The target is a bacterial nuclear transport factor 2 family protein, or possibly one domain of it.

Target sequence: MTQAEGTQPLDELIEAVHWYFDALYEGDAELFAKVMHPRVRLFSATDEPMVELDLPTYMDIVRNRPSPASRNDPRHDRVLSIEVATPTTAHVRVQDAVLPKMFTDDLTFLRVDGQWKIVSKVWHYVLAEPGAPKV

Starting nanobody, numbered sequentially along its chain: QVQLQESGGGLVQAGGSLRLSCAASGRTESIVLMGWFRQAPGKEREFVAAILWTGEGTNYADSVKGRFTISRDNAKNTVYLQMNSLKPEDTAVYYCAALLWLGRRSIERYWGQGTQVTVSS

The two are predicted to dock like this:
Amino acid sequence: MTQAEGTQPLDELIEAVHWYFDALYEGDAELFAKVMHPRVRLFSATDEPMVELDLPTYMDIVRNRPSPASRNDPRHDRVLSIEVATPTTAHVRVQDAVLPKMFTDDLTFLRVDGQWKIVSKVWHYVLAEPGAPKV
Amino acid sequence: QVQLQESGGGLVQAGGSLRLSCAASGRTESIVLMGWFRQAPGKEREFVAAILWTGEGTNYADSVKGRFTISRDNAKNTVYLQMNSLKPEDTAVYYCAALLWLGRRSIERYWGQGTQVTVSS
């Protein structure tokens, strides 16, 4: 892998993470498809039984729920940690929300064809306020 | 719309140390990443180190790992580069860079004017 002229190794990864945040906030399934690898797997054990999703199923969920933007929700996006371990692998832990759910996401990225793509999303959520209605 | 001001450059003997500082002003609430690049005469600008502005995460060029340490002081809007065990090949103009997230897929990079580091043998 050749580092681009004048580009920080983290620039492109940070951009991809912020596209992920925007896709979530706006409920933009097509933007998710740009930042997620087609073979991505999504997992969570917050609820029983354990959730396992592929990309088409996740995009349908996104399309069929009110987006945070449509409800004018405040944004809760933040990057908690980032590690670029090799030229083609990275891990990013983030927080985000589709209220009342507050998520901590573990995102594993590969660099494929010059772009960072999410290949795994593993999350846990808590409710923003005790007793808040689920969405 | 940030301004970046580097300081701390100068002349140092091989094996010595320097600490660079970069103070950010302006729209600093949008900063997501700060870092350092360098450019030696006749060479392209190259990455040195970067730090995530509000979370945990650093990255270093292989040529400086173990010798350089990037850190930040968010109260002062300042990033630092501690450079130890300096070698003549570290001689370059060092540039501070900030990456800003302006929302709606808008990511912009800003550069300082640079500070000269010269390592003599």
């Amino acid at each position: 892998m050749t580092q681009a002229e004048g580009t920080q190794p983290l620039d492109e990864l940070i951009e991809a993470v912020h596209w992920y945040f925007d896709a979530l906030y706006e409920g933009d399934a097509e933007l998710f498809a740009k930042v997620m690898h087609p073979r991505v797997r999504l997992f969570s054990a917050t609820d029983e039984p354990m959730v396992e999703l592929d990309l088409p199923t996740y995009m349908d969920i996104v399309r069929n729920r009110p987006s945070p933007a449509s409800r004018n929700d405040p944004r809760h996006d933040r990057v908690l940690s980032i590690e670029v371990a090799t030229p083609t692998t990275a891990h990013v832990r983030v927080q985000d929300a589709v209220l009342p759910k507050m998520f901590t996401d573990d995102l594993t990225f590969l660099r494929v064809d010059g772009q960072w793509k999410i290949v795994s999303k593993v999350w846990h959520y808590v409710l923003a306020e005790p007793g808040a209605p689920k969405v | 719309q940030v301004q970046l001001q580097e300081s701390g450059g100068g002349l140092v003997q091989a094996g010595g140390s320097l600490r660079l500082s970069c103070a950010a002003s302006g729209r600093t609430e949008s900063i997501v990443l700060m870092g350092w690049f360098r450019q030696a005469p006749g060479k392209e600008r190259e990455f040195v180190a970067a730090i995530l502005w509000t979370g945990e995460g650093t990255n270093y060029a292989d040529s400086v790992k173990g010798r350089f340490t990037i850190s930040r002081d968010n109260a002062k809007n300042t990033v630092y580069l501690q450079m130890n065990s300096l070698k003549p090949e570290d001689t370059a103009v060092y540039y501070c860079a900030a990456l800003l997230w302006l929302g709606r897929r808008s990511i912009e990079r800003y550069w300082g004017q640079g500070t000269q580091v010269t390592v003599s043998s």

All structures and effects on binding described here come from computation, not from experiment.

Round 1 makes the change G57→D in the binder's CDR2, where the glycine only grazes target I82. Given this change, the binder is predicted to bind much worse than its parent, the starting design. The variant cannot be placed reliably on the target. There may be little room for a side chain here, or the loop may need glycine's backbone freedom.

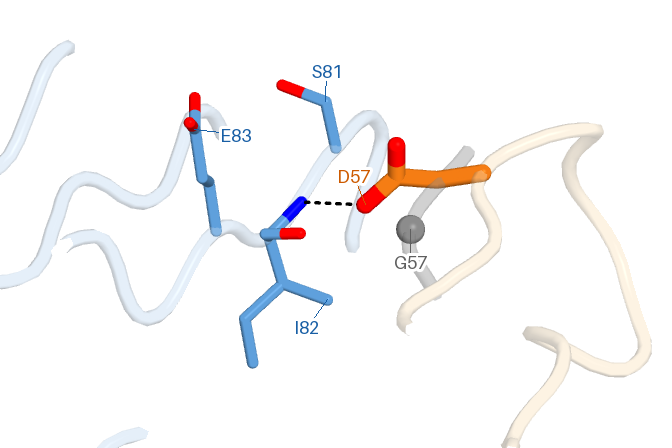
G57→D near target S81, I82 and E83, with the old side chain in gray, the new one in orange and target residues in blue. Here and below, any dashes link polar atoms that lie close in one sampled model; the discussion ignores those that don't recur across predictions.

Round 2 tries G57→I/L99→H, pairing the same glycine with a CDR3 leucine that rests against target D11 and I14. The complex is predicted to form far less readily. No dependable binding mode emerges. Isoleucine may crowd CDR2 and histidine may suit the leucine's site poorly, but their effects cannot be separated.

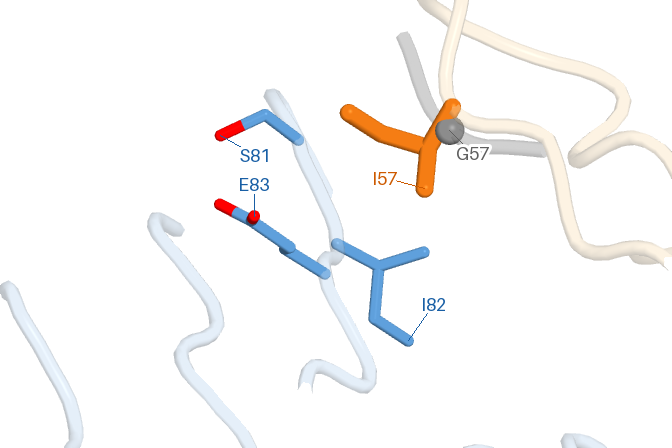
G57→I near target S81, I82 and E83, with the variant laid onto the parent's pose.

Round 3 tests G57→V/R105→Y. Binder R105, in CDR3, lies against target W19 and L31, makes a backbone hydrogen bond to D22 and forms a salt bridge with D28. Set against the parent, the variant is far inferior in predicted binding. Its placement is uncertain. Tyrosine cannot supply the salt bridge, although replacing the glycine could explain the loss by itself.

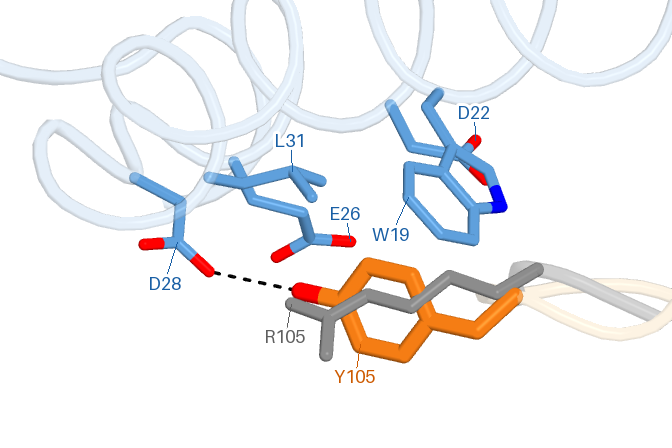
R105→Y with target W19, D22, E26, D28 and L31.

Round 4 introduces W101→Y in CDR3, where the tryptophan contacts target H18, F21, D22 and R75. The binder is expected to bind about as well as before. Tyrosine keeps H18 and D22 and adds a hydrogen bond to D22, but no longer reaches F21 or R75. The polar gain may offset the smaller ring. The parent is retained.

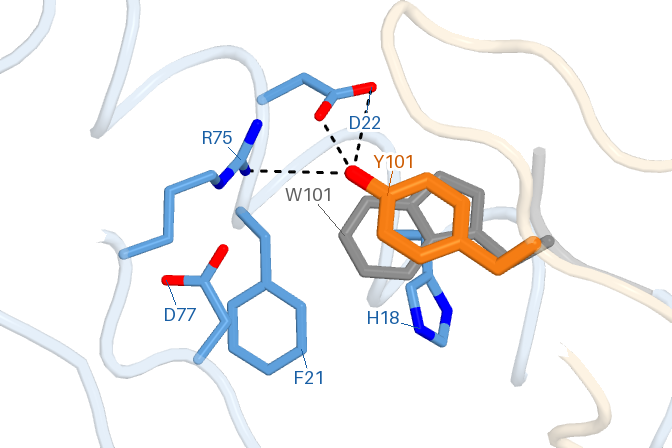
W101→Y with target H18, F21, D22, R75 and D77.

Round 5 makes E56→K. This CDR2 glutamate forms backbone-to-backbone hydrogen bonds with L80 and I82 on a target strand and leans on S81. The complex is expected to form about as readily. Lysine preserves all of these contacts, suggesting that the position works through its main chain and tolerates either charge. The change is not kept.

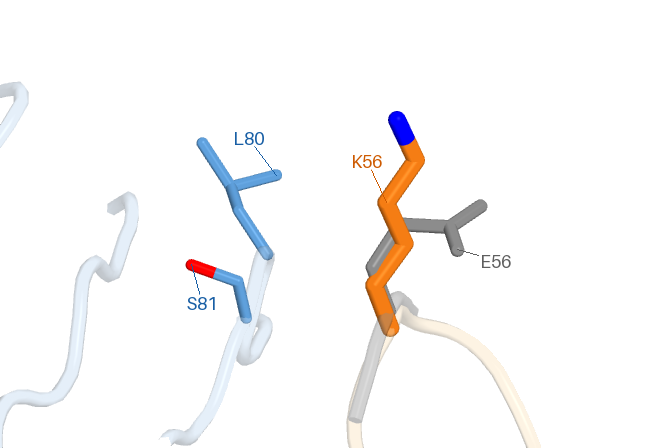
E56→K with target L80 and S81.

Round 6 tries G35→D at a CDR1 glycine that just brushes target Q8. In modelled binding, variant and parent are essentially indistinguishable. The aspartate sits close to the likewise negative target D11, and the contacts do not explain why this carries no evident cost. The parent stays.

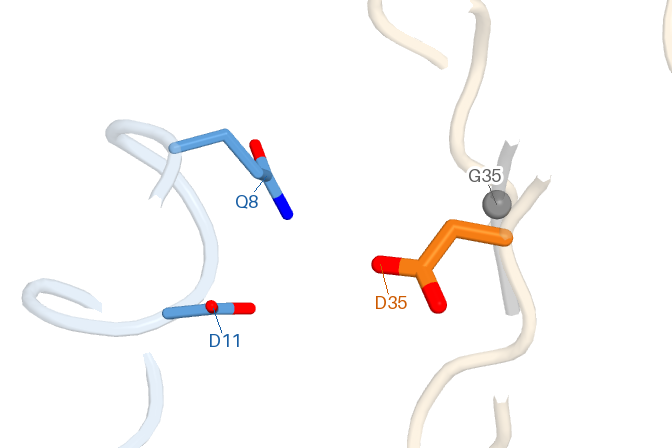
G35→D with target Q8 and D11.

Round 7 tests R109→K. This CDR3 arginine hydrogen-bonds to the backbone of target G6 and forms a salt bridge with D11. With lysine, the binder is predicted to bind better. The salt bridge survives, while the side chain now contacts and hydrogen-bonds to target Q8 in place of G6. The smaller charged group may fit more easily where the target's N-terminal loop meets the helix. This variant becomes the parent.

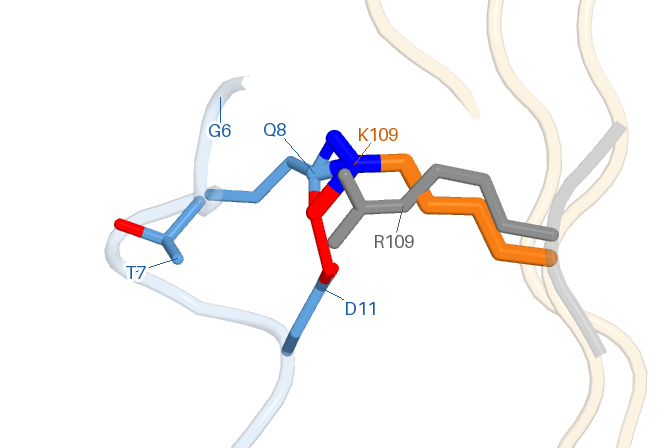
R109→K with target G6, T7, Q8 and D11.

Round 8 introduces L33→I in CDR1, where the leucine touches target L10. The complex is predicted to form more readily. Isoleucine reaches both L10 and I14, so its branched shape probably fits this hydrophobic helix face better. Elsewhere, binder N59 gains a hydrogen bond to target Q8, while binder F37 loses Q8 and binder L99 loses I14. The change is carried forward.

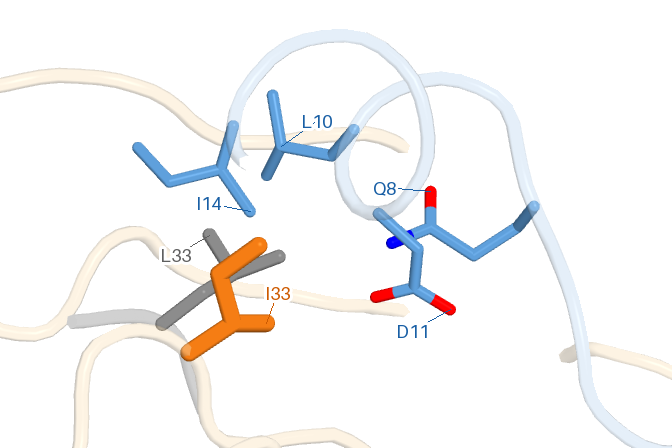
L33→I with target Q8, L10, D11 and I14.

Round 9 combines G57→A/W101→Q. In the current parent, the glycine skims target L10 and I82, and the tryptophan lies against target H18 and W19. The variant's computed binding is far inferior. It settles into no trustworthy orientation. Even a methyl group may be too much at position 57, but the loss of the aromatic ring at 101 could also be responsible.

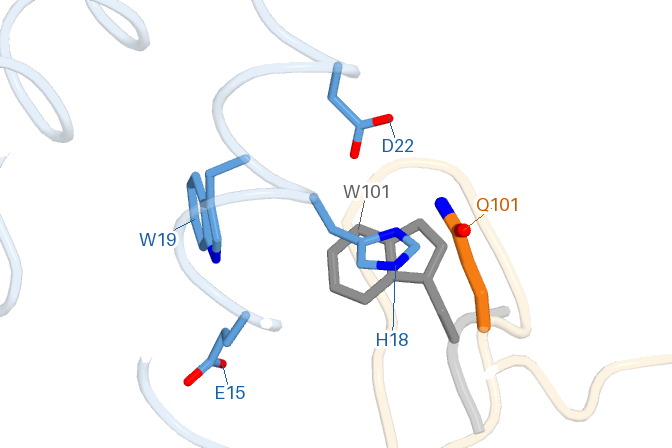
W101→Q with target E15, H18, W19 and D22.

Round 10 makes G57→F alone, at the glycine lying lightly against target L10 and I82. The binder is expected to bind much worse. Phenylalanine does contact both residues, and binder V32, T54 and W101 gain contacts with target H18, R78 and E15, respectively. However, framework residues F37, R45 and F47 lose their hold on target G6, E5 and Q8. Since charged and hydrophobic replacements both fare badly on their own, the site probably needs glycine's small size or flexibility.

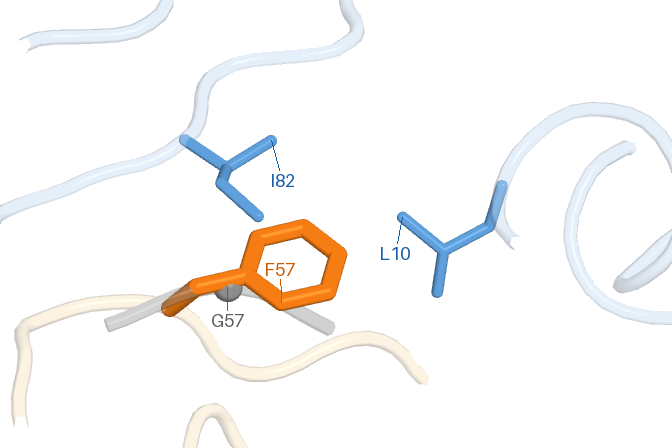
G57→F with target L10 and I82.

Round 11 tries T54→E/W101→Y. The CDR2 threonine has only marginal contact with target V79, and the tryptophan rests on target H18 and W19. The complex is expected to form more readily. Binder E54 remains peripheral, while Y101 contacts H18 and D22 and hydrogen-bonds to D22. Binder V32 gains target H18 and binder L52 gains L10 and I14, though binder R45 loses E5. Closer hydrophobic packing may underlie the gain, but neither change can take the credit: tyrosine alone was neutral in an earlier parent, and glutamate is untested alone. Both enter the parent.

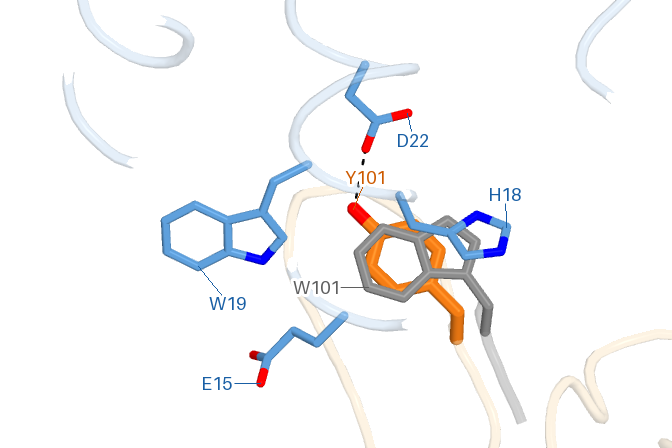
W101→Y with target E15, H18, W19 and D22.

Round 12 tests I107→V at a CDR3 isoleucine that leans on target E15. Compared with the parent, the variant shows much the same predicted binding. Valine maintains the contact, so the extra carbon of isoleucine appears dispensable. The parent is unchanged.

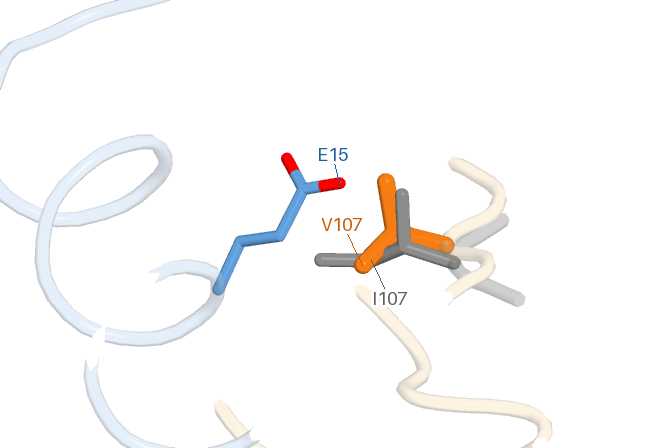
I107→V with target E15.

Round 13 introduces I107→T at the same position beside target E15. The binder is predicted to bind much as it did before. Threonine also holds the contact, suggesting that a branched side chain here need not be wholly hydrophobic. Isoleucine stays.

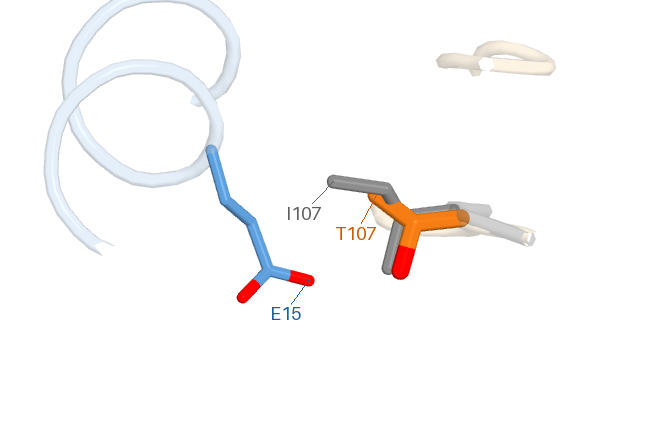
I107→T with target E15.

Round 14 combines L52→N/E54→L in CDR2. The leucine bridges target L10 and I14 on the helix and I82 on the strand, whereas the glutamate scarcely meets target V79. The complex is predicted to form far less readily. No reliable arrangement is found for it. A polar amide in the hydrophobic cluster is a plausible cause, though the change at 54 may contribute.

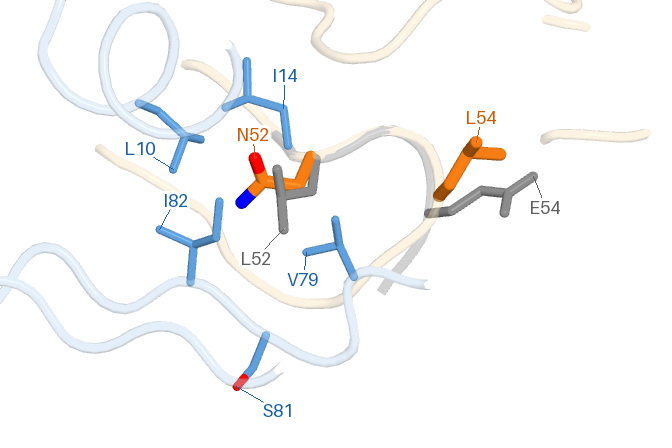
L52→N/E54→L with target L10, I14, V79, S81 and I82, the variant laid onto the parent's pose.

Round 15 makes G57→F/L99→G. The glycine grazes target L10 and I82, and the leucine now rests on target D11. Modelled binding is far inferior to the parent's. The binder shifts, with F57 against L10 and I82 and G99 making no lasting contact. Binder R105 gains a backbone hydrogen bond to target W19 and binder I107 reaches I14. Meanwhile, binder F37 loses target G6, L52 loses L10, and E56 loses its backbone bond to L80. Phenylalanine was already damaging alone, so the cost of removing L99 is unknown.

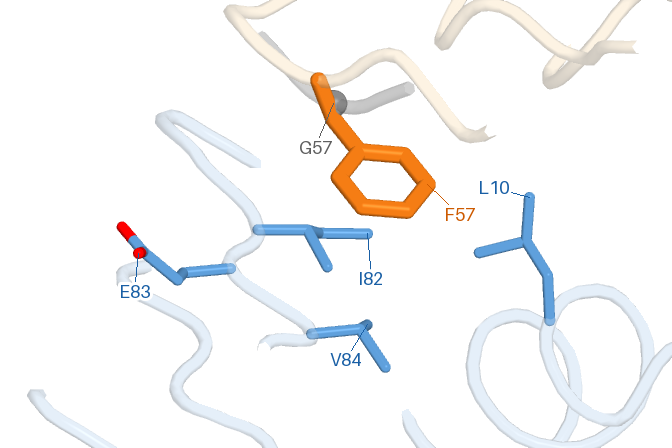
G57→F with target L10, I82, E83 and V84.

Round 16 tries I33→L/Y101→F. The isoleucine contacts target L10 and I14, and the tyrosine contacts target H18 and D22, hydrogen-bonding to the latter. With both changes, the binder is expected to bind much worse. Leucine touches L10 and D11 but not I14, and phenylalanine retains only H18. Binder L52 also loses L10, while binder R105 gains a backbone hydrogen bond to D22. Undoing the favorable change of round 8 probably accounts for some of the loss, and removing the hydroxyl may add to it.

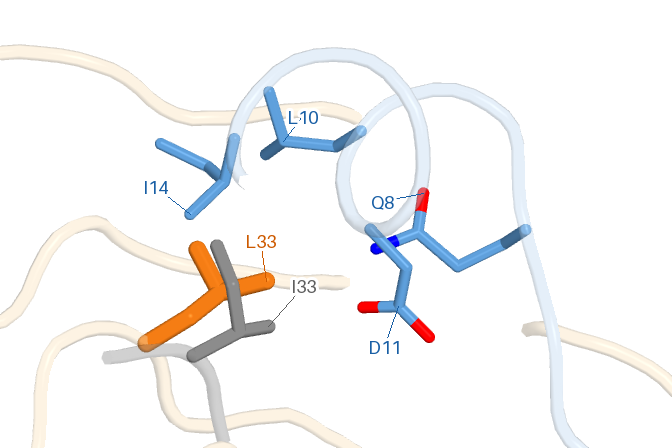
I33→L with target Q8, L10, D11 and I14.

Round 17 tests L52→D alone, at the leucine nestled among target L10, I14 and I82. The complex is expected to form far less readily. The variant has no well-defined position on the target. Aspartate probably both removes the leucine's packing and places a charge among nonpolar side chains.

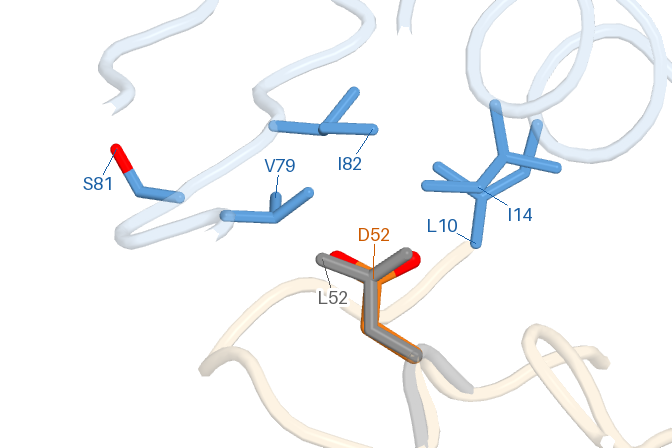
L52→D with target L10, I14, V79, S81 and I82, the variant laid onto the parent's pose.

Round 18 introduces L52→V/G55→F, pairing that leucine, which contacts target L10, I14 and I82, with a CDR2 glycine that brushes target V79 and L80. Against the parent, predicted binding is far inferior. Again the binding mode is unresolved. Valine may be too short to span helix and strand, or phenylalanine may distort the loop next to the backbone bonds of binder E56.

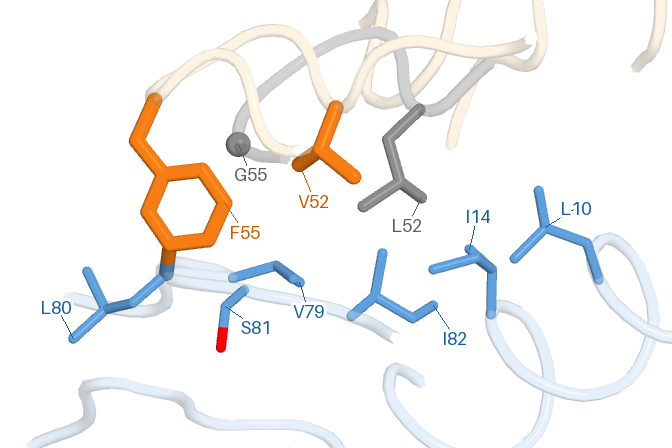
L52→V/G55→F with target L10, I14, V79, L80, S81 and I82.

The best design overall is that of round 11, carrying L33→I/T54→E/W101→Y/R109→K. It is predicted to bind far better than the starting nanobody, and its interface is modelled with confidence.

Final sequence: QVQLQESGGGLVQAGGSLRLSCAASGRTESIVIMGWFRQAPGKEREFVAAILWEGEGTNYADSVKGRFTISRDNAKNTVYLQMNSLKPEDTAVYYCAALLYLGRRSIEKYWGQGTQVTVSS

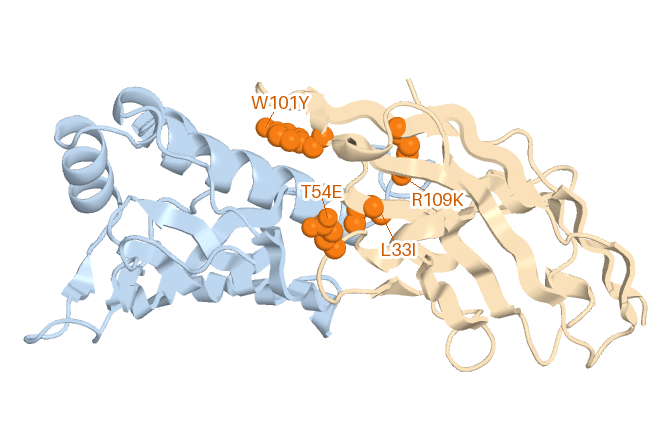
The whole final complex, with the target in pale blue, the binder in pale orange and side chains that differ from the start as orange spheres.

The predictions favor a binder that covers the hydrophobic patch of target L10, I14 and I82 with aliphatic side chains, namely isoleucine at binder position 33 and leucine at 52, with V32 alongside on target I14 and H18. Next to this patch, binder position 56 pairs its backbone with target L80 and I82 and accepts either glutamate or lysine. Binder position 57 should stay glycine, as every variant replacing it is predicted to bind much worse.

Along the target helix, the predictions favor lysine over arginine at binder position 109, opposite D11. In the final model this lysine also hydrogen-bonds to the backbone of target G6, while binder F37, F47, N59 and W111 engage the same N-terminal loop. Position 101 suits tyrosine or tryptophan against target H18, with tyrosine adding a hydrogen bond to D22. Position 107 accepts isoleucine, valine or threonine beside target E15. Binder L99, on target D11, and R105, on W19 and L31 with a salt bridge to D28, are reasonable to keep, though neither is tested alone.

The main things to avoid are any side chain at binder position 57 and a negative charge at 52. Other polar or shorter residues at 52, bulk at 55, and glutamine or phenylalanine at 101 are also suspect, but only on the evidence of combined changes.